A binder at this site on an alphaproteobacterial peptide methionine sulfoxide reductase has to satisfy several kinds of chemistry at once. The surface combines helix and β-strand, and it mixes hydrophobic side chains with acidic and basic ones. Covering the hydrophobic groups means stripping water from their polar neighbours, which then need hydrogen-bond or charge partners in return.

The target sequence is: MTKADELSAFLDILGKLPNGFVRGSYGGSAYGVTIDRSTGCTRLFARELGGRDIVSFNLYRTPVGEVHLRPCEMSSAKVIDFVRGFSADSAGAIPVAE

The binder is a nanobody (VHH), which starts as: EVQLVESGGGLVQPGGSLRLSCAASGFTISDYFMSWVRQAPGKGLEWIGTIRTGGGTDYNPSLKSLVTISRDNSKNTLYLQMNSLRAEDTATYYCAAVKVELEDDDDDDPSYWGQGTTVTVSS

Backbone model:
Amino acid sequence: MTKADELSAFLDILGKLPNGFVRGSYGGSAYGVTIDRSTGCTRLFARELGGRDIVSFNLYRTPVGEVHLRPCEMSSAKVIDFVRGFSADSAGAIPVAE
Amino acid sequence: EVQLVESGGGLVQPGGSLRLSCAASGFTISDYFMSWVRQAPGKGLEWIGTIRTGGGTDYNPSLKSLVTISRDNSKNTLYLQMNSLRAEDTATYYCAAVKVELEDDDDDDPSYWGQGTTVTVSS
């Protein structure tokens, strides 16, 4: 699997998660996940509920479409594995507003 | 030898639609993140969107309702469909195979760019 393939799968899953707070599970443990999306930057912070694990990263997109994954004091593998293995408790999509 | 050749640009009336093509040779487009980027006269580069290796798409939120990116892997060709065109969409449109970078990875993948195709939206 190429670096681009791995990141493509990661981005597909990340893109389906809602902005703001969502609860879910990873590896049999409950996590609270907060996602903030702004121009050229997606920030994710996840905390194990009732435990000590943390997942944190920024994802940057340049004006020419380059993608830069920047984990916060942890490996790229850790944050990629988390996103790919995380299951949100609810659909997570914000209902269409009028 | 890597080559990206954009085509399909030209003069179009406001409200019209246009499909741009980007034919690639020397590499397989489904192995890369492929982007469309535009530059209006006197302006900086503006990201339009990207199709990822797995086929998922990302779009500039300000353009999302007006554009669609697709590809035909059997023809190694990337497409940009643009609808409801306006004068401010006048630009040179580029396709690119863009770099993917992980923080703890020092692999240096090159970016490839086409020469661009010009779209003019005018009465």
């Amino acid at each position: 699997m190429t670096k681009a393939d791995e990141l493509s799968a990661f981005l597909d899953i990340l893109g389906k998660l809602p902005n703001g707070f969502v609860r879910g599970s990873y590896g049999g443990s409950a996590y609270g996940v907060t996602i903030d999306r702004s121009t050229g930057c997606t920030r994710l912070f996840a905390r194990e509920l009732g435990g000590r694990d943390i997942v944190s990263f920024n994802l940057y997109r340049t004006p020419v479409g380059e993608v830069h994954l920047r984990p916060c004091e942890m490996s790229s593998a850790k944050v990629i594995d988390f996103v790919r293995g995380f299951s949100a408790d609810s659909a997570g999509a914000i209902p269409v507003a009028e | 030898e890597v080559q990206l050749v954009e085509s399909g640009g030209g003069l179009v009336q406001p409200g019209g639609s246009l499909r741009l093509s980007c034919a690639a040779s020397g590499f397989t487009i489904s192995d890369y993140f492929m982007s469309w980027v535009r530059q209006a006269p006197g302006k900086g580069l503006e990201w339009i969107g990207t199709i990822r290796t797995g086929g998922g798409t990302d779009y500039n939120p300000s353009l999302k309702s007006l554009v669609t990116i697709s590809r035909d892997n059997s023809k190694n060709t990337l497409y940009l469909q643009m609808n409801s065109l306006r004068a401010e969409d006048t630009a040179t449109y580029y396709c690119a195979a863009v770099k993917v970078e992980l923080e703890d990875d020092d692999d240096d993948d090159p970016s490839y760019w086409g020469q661009g195709t010009t779209v003019t939206v005018s009465s």

All structures and outcomes here are computed predictions, plausible but untested by experiment. Residues are numbered sequentially along each chain, without an antibody numbering scheme.

In the starting model, the binder's CDR1 and CDR2 face the helix near the target's N-terminus. CDR3 pairs its backbone with the target strand at Val67 and Leu69, and its acidic side chains reach the target's Lys3 and Arg70. The binder's framework covers the turn around target Val64. Each mutant is made from, and compared with, the best design so far, called the parent sequence.

The E101Y swap in CDR3 is predicted to be neutral. Binder Glu101 bonds through its backbone to target Val67 and Leu69, and it also touches and hydrogen-bonds to target His68. Tyrosine preserves the backbone pairing and gives up the bond to His68, lying instead against both that residue and target Glu66. Other contacts shift as well, with binder Phe33 leaving target Val67, for example. The gains and losses may simply cancel, and the parent sequence stays as it is.

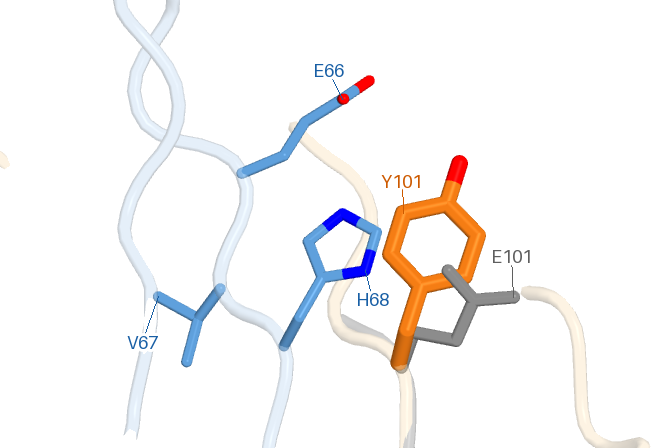
E101Y is shown with target Glu66, Val67 and His68, with the old side chain in gray, the new one in orange and target residues in blue. Only one of the repeated predictions is pictured each time, with dashes for its possible hydrogen bonds; the discussion ignores those that don't recur across predictions.

With D31S in CDR1, predicted affinity is essentially unchanged. Aspartate and serine both only graze target Ala4, so the charge that is removed probably has little part in the interface. The swap is not kept.

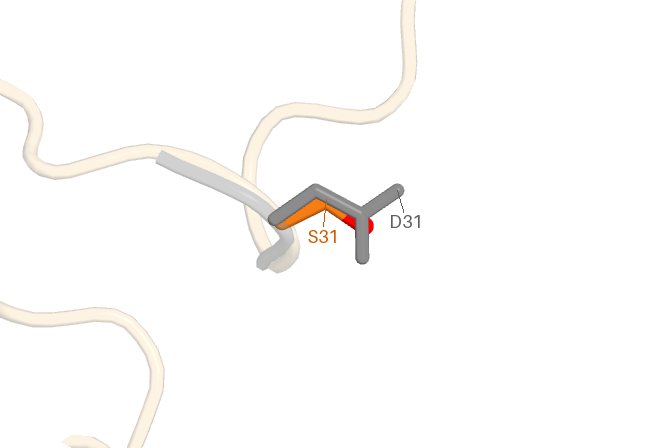
D31S is shown with no target residue close enough to be drawn.

F33Q, also in CDR1, is expected to hurt badly. Binder Phe33 rests against Ala4, Leu7, Ser8 and Leu11 of the target helix and reaches Val67 on the target strand, bridging the two elements over a largely nonpolar patch. The mutant cannot be placed reliably on the target, so its contacts are unknown. A flexible, polar amide is likely a poor substitute for a broad ring among these aliphatic groups, and Phe33 stays.

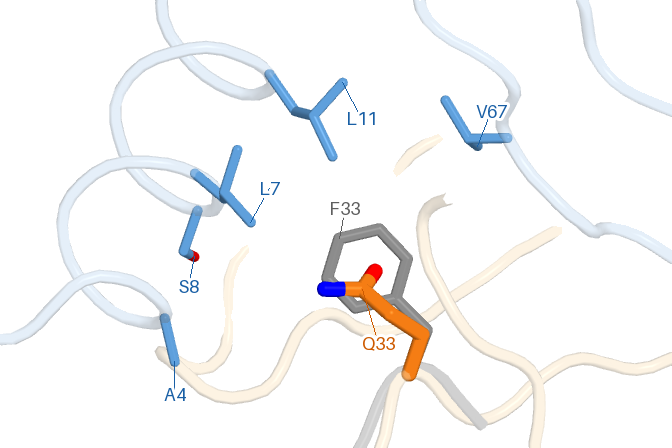
F33Q is shown among target Ala4, Leu7, Ser8, Leu11 and Val67.

The CDR3 mutant S111D performs about like the parent sequence in silico and is set aside. Binder Ser111 makes only glancing contact with target Glu66, and the aspartate has no lasting partner. A new acid near a glutamate could be repelled, but this one seems peripheral enough to escape a penalty. Binder Glu103 also loses contact with target Pro71, at no evident cost.

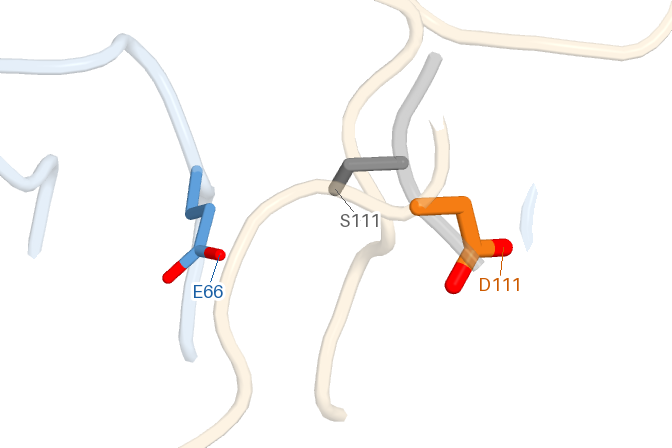
S111D is shown near target Glu66.

Predicted affinity is lower for R52L in CDR2. Binder Arg52 lies along target Ser8 and Leu11 and ends in a salt bridge to target Asp12. Leucine could in principle supply the nonpolar contact, but it has no charge to offer the aspartate. The mutant's binding geometry is uncertain, so the missing salt bridge is an inferred cause. The swap is dropped.

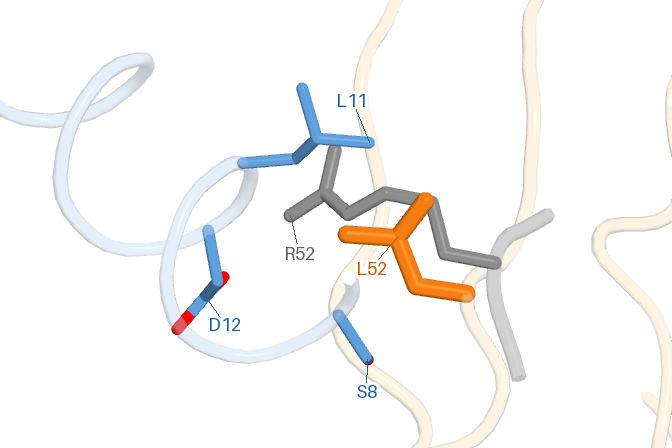
R52L is shown beside target Ser8, Leu11 and Asp12.

F33R is predicted to be strongly deleterious. No dependable model of this complex emerges, but the surroundings of binder Phe33 suggest a reason. Arginine would bring a charge that is costly to dehydrate up against target Leu7, Leu11 and Val67, with the like charge of target Arg61 nearby. A large side chain with a flat end is apparently not enough, and the phenylalanine is retained.

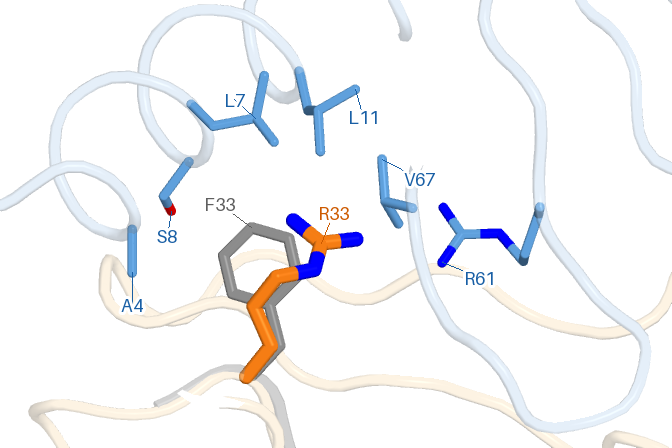
F33R is laid onto the parent sequence's pose, with target Ala4, Leu7, Ser8, Leu11, Arg61 and Val67.

G54Q in CDR2 is expected to make little difference. Binder Gly54 donates or accepts a backbone hydrogen bond with target Ser8, and glutamine keeps that bond while also resting against the serine. Elsewhere, binder Asp104 settles against target Ser76. The position evidently has room for a side chain, though this polar one brings no net predicted gain and is not adopted.

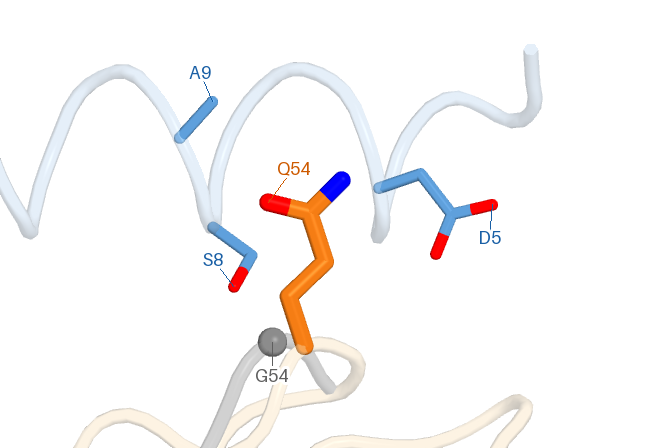
G54Q is shown with target Asp5, Ser8 and Ala9.

The L102P mutant underperforms in silico. Binder Leu102, in CDR3, contacts target Lys3, Leu69 and Ile80, directly after the residue that pairs with the target strand. Proline has less reach, lacks a backbone NH and restricts the chain's angles, so it may disturb both the packing and the neighbouring strand pairing. The mutant's placement is too uncertain to separate these effects, and Leu102 remains.

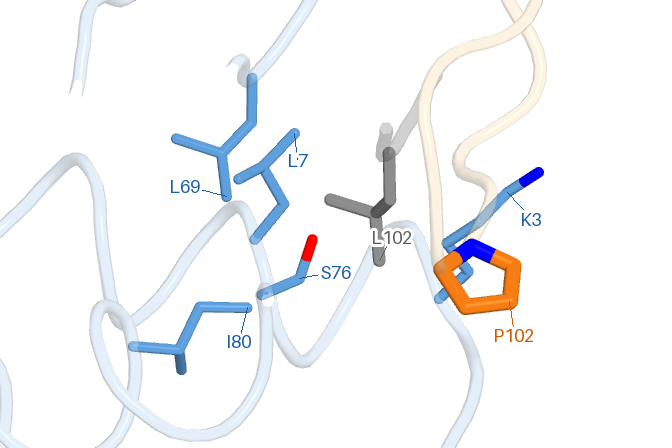
L102P is overlaid on the parent sequence's pose, with target Lys3, Leu7, Leu69, Ser76 and Ile80.

For F33K+E103D, predicted affinity is far lower. In the parent sequence, binder Phe33 covers the nonpolar patch, while binder Glu103 touches target Arg70 and Pro71 and forms a salt bridge with the arginine. Lysine would put a charge on the patch, and the shorter aspartate might strain the salt bridge, but there is no trustworthy structure in which to check. The other swaps at position 33 make lysine the natural suspect, although neither change is tested alone. Both are discarded.

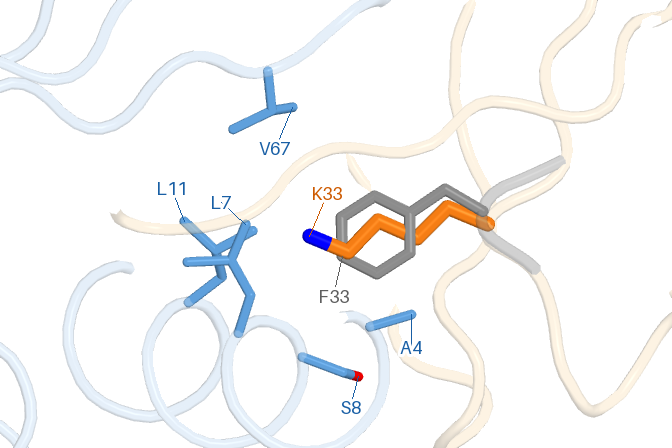
F33K is laid onto the parent sequence's pose, with target Ala4, Leu7, Ser8, Leu11 and Val67.

F33I is expected to hurt, though less severely than the polar and charged replacements. Its contacts cannot be assigned with confidence either. Isoleucine retains the hydrophobic character of binder Phe33, which may explain the milder penalty, but it is shorter and β-branched and probably cannot cover the same stretch of target helix. Shape thus appears to matter here along with hydrophobicity, and the parent sequence is unchanged.

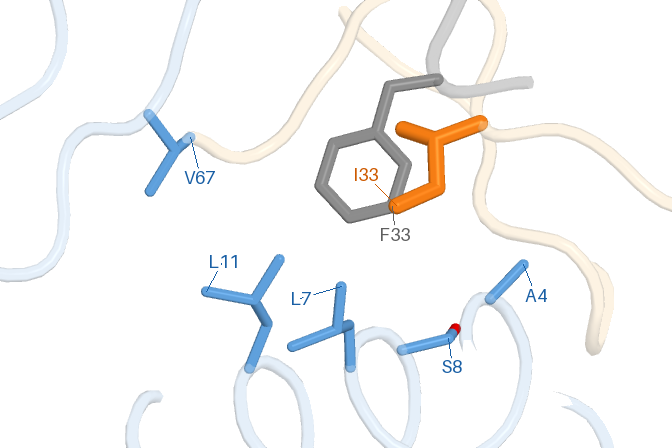
F33I is shown with target Ala4, Leu7, Ser8, Leu11 and Val67.

T57I in CDR2 is predicted to be neutral. Neither threonine nor isoleucine holds a steady contact with the target, so the added hydrophobic surface has nothing obvious to cover. The backbone hydrogen bond between binder Lys99 and target Val67 disappears in this model without altering the outcome. Thr57 is kept in the binder.

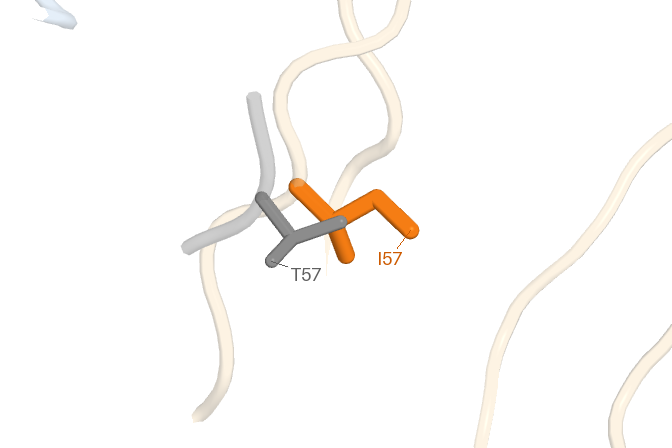
T57I is shown with no target residue within drawing distance.

The V98R mutant underperforms by a wide margin in silico and is rejected. Binder Val98 sits at the start of CDR3 against target Gly65 and Glu66. An arginine might look like a partner for that glutamate, but it would have to fit where a compact valine meets the target strand. Crowding or burial of the charge is a plausible cause, although the mutant yields no reliable arrangement to confirm it.

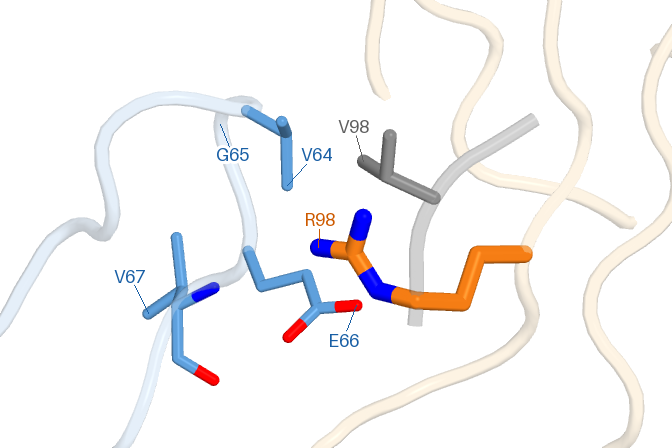
V98R is shown beside target Val64, Gly65, Glu66 and Val67.

R52K is predicted to be beneficial. Like the arginine it replaces, binder Lys52 runs along target Ser8 and Leu11 and forms a salt bridge with target Asp12, and here it also packs against that aspartate. Binder Glu103 loses its contact with target Pro71. Taken with R52L, the result suggests that the position needs a positive charge and that the slimmer lysine delivers it with a better fit. This mutant becomes the parent sequence.

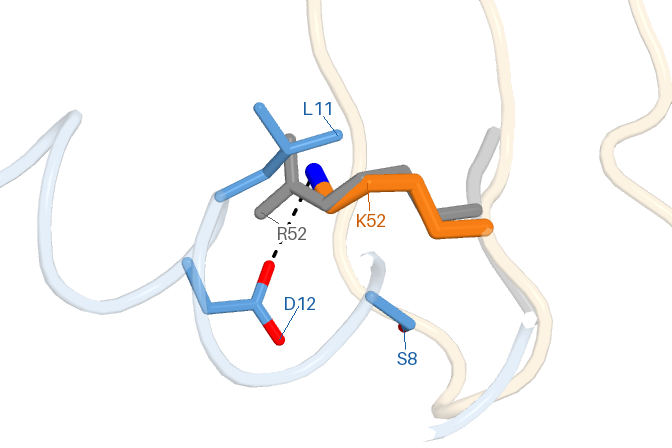
R52K is shown with target Ser8, Leu11 and Asp12.

L102I leaves predicted affinity about where it is. In the current parent sequence, binder Leu102 touches target Lys3, Leu7, Leu69, Ser76 and Ile80, whereas isoleucine reaches only Lys3. Other contacts go too, including the hydrogen bond from binder Asp104 to the backbone of target Ser76. These losses do not explain a neutral outcome, though the contrast with proline hints that backbone geometry matters more here than exact packing. The leucine is retained.

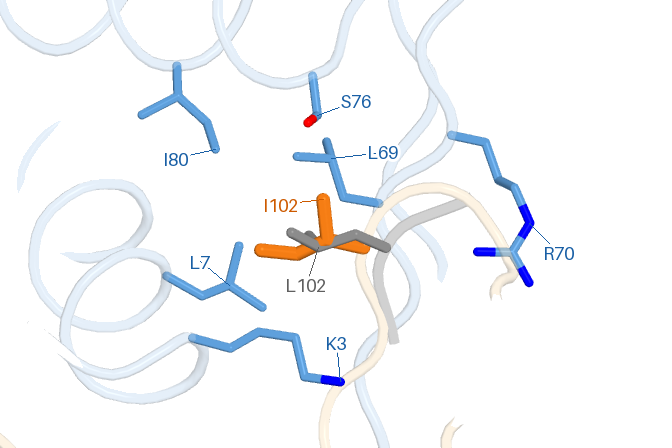
L102I is shown among target Lys3, Leu7, Leu69, Arg70, Ser76 and Ile80.

G54L+D109E is expected to help. Binder Leu54 keeps the glycine's backbone hydrogen bond to target Ser8 and spreads over Asp5, Ser8 and Ala9 on the target helix, while neighbouring binder Thr53 gains a hydrogen bond to the backbone of target Ala4. Binder position 109, in CDR3, has no persistent target contact as either aspartate or glutamate. The contacts point toward the leucine, which covers more of the helix than glutamine does in G54Q, but the swaps are not tested separately and the credit belongs to the pair. Both are carried forward.

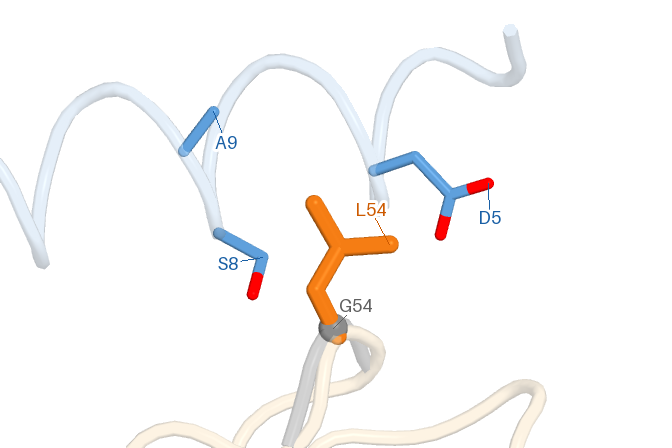
G54L is shown with target Asp5, Ser8 and Ala9.

E101Y, now made on a parent sequence carrying R52K+G54L+D109E, outperforms that parent in silico and is kept. As before, the tyrosine maintains the backbone pairing with target Val67 and Leu69, gives up the hydrogen bond to target His68, and lies against both His68 and target Glu66. Binder Thr53 gains packing against target Ala4, while binder Val37, Lys99 and Leu102 lose contact with target Val64, Glu66 and Leu7, respectively. Replacing an acid near Glu66 with a ring is chemically reasonable, but the same local change is neutral in the starting design. The benefit therefore seems to depend on the intervening swaps, in a way the contacts leave unexplained.

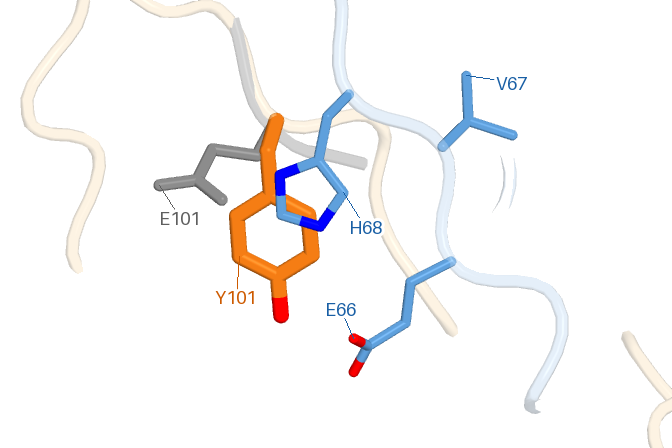
E101Y is shown with target Glu66, Val67 and His68.

The best design overall carries R52K+G54L+E101Y+D109E. Its predicted affinity is far higher than that of the starting nanobody, and its interface is modelled with confidence.

Its sequence is: EVQLVESGGGLVQPGGSLRLSCAASGFTISDYFMSWVRQAPGKGLEWIGTIKTLGGTDYNPSLKSLVTISRDNSKNTLYLQMNSLRAEDTATYYCAAVKVYLEDDDDDEPSYWGQGTTVTVSS

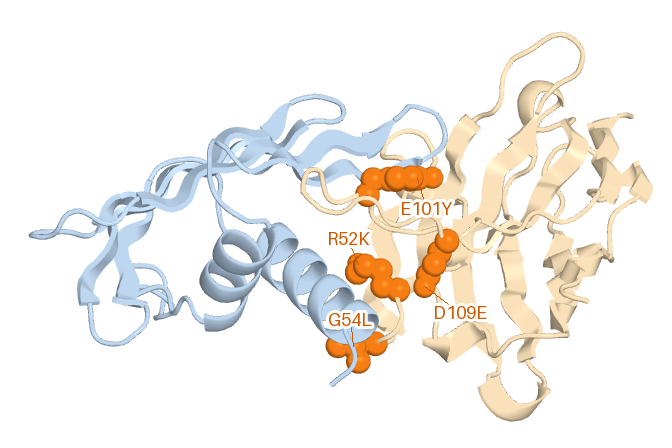
The whole final complex is shown with the target in pale blue, the binder in pale orange and the side chains that differ from the start as orange spheres.

Against the target helix, the predictions favor an aromatic anchor with a positive charge beside it. Binder Phe33 covers target Leu7, Ser8 and Leu11, and every mutant that replaces it is predicted to bind less well. Binder position 52 does best with lysine, of the residues tried, as the partner for target Asp12. Binder position 54 has room for a side chain over target Asp5, Ser8 and Ala9, and leucine is favored there, with the caveat that it is tested only alongside D109E.

Along the target strand, the favored designs keep the CDR3 backbone paired with target Val67 and Leu69. On the binder side this goes with a compact valine at 98, tyrosine at 101 once the other swaps are present, and leucine or isoleucine at 102. The final model also retains binder Trp47 on the turn around target Val64, and salt bridges from binder Asp58, Glu103 and Asp105 to target Arg61, Arg70 and Lys3, respectively, although no mutant isolates their worth. Single swaps at binder positions 31, 57 and 111, which scarcely meet the target, offer no predicted gain. The changes the predictions advise against in the binder are a polar, charged or smaller residue at 33, loss of the positive charge at 52, a bulky charged residue at 98 and proline at 102.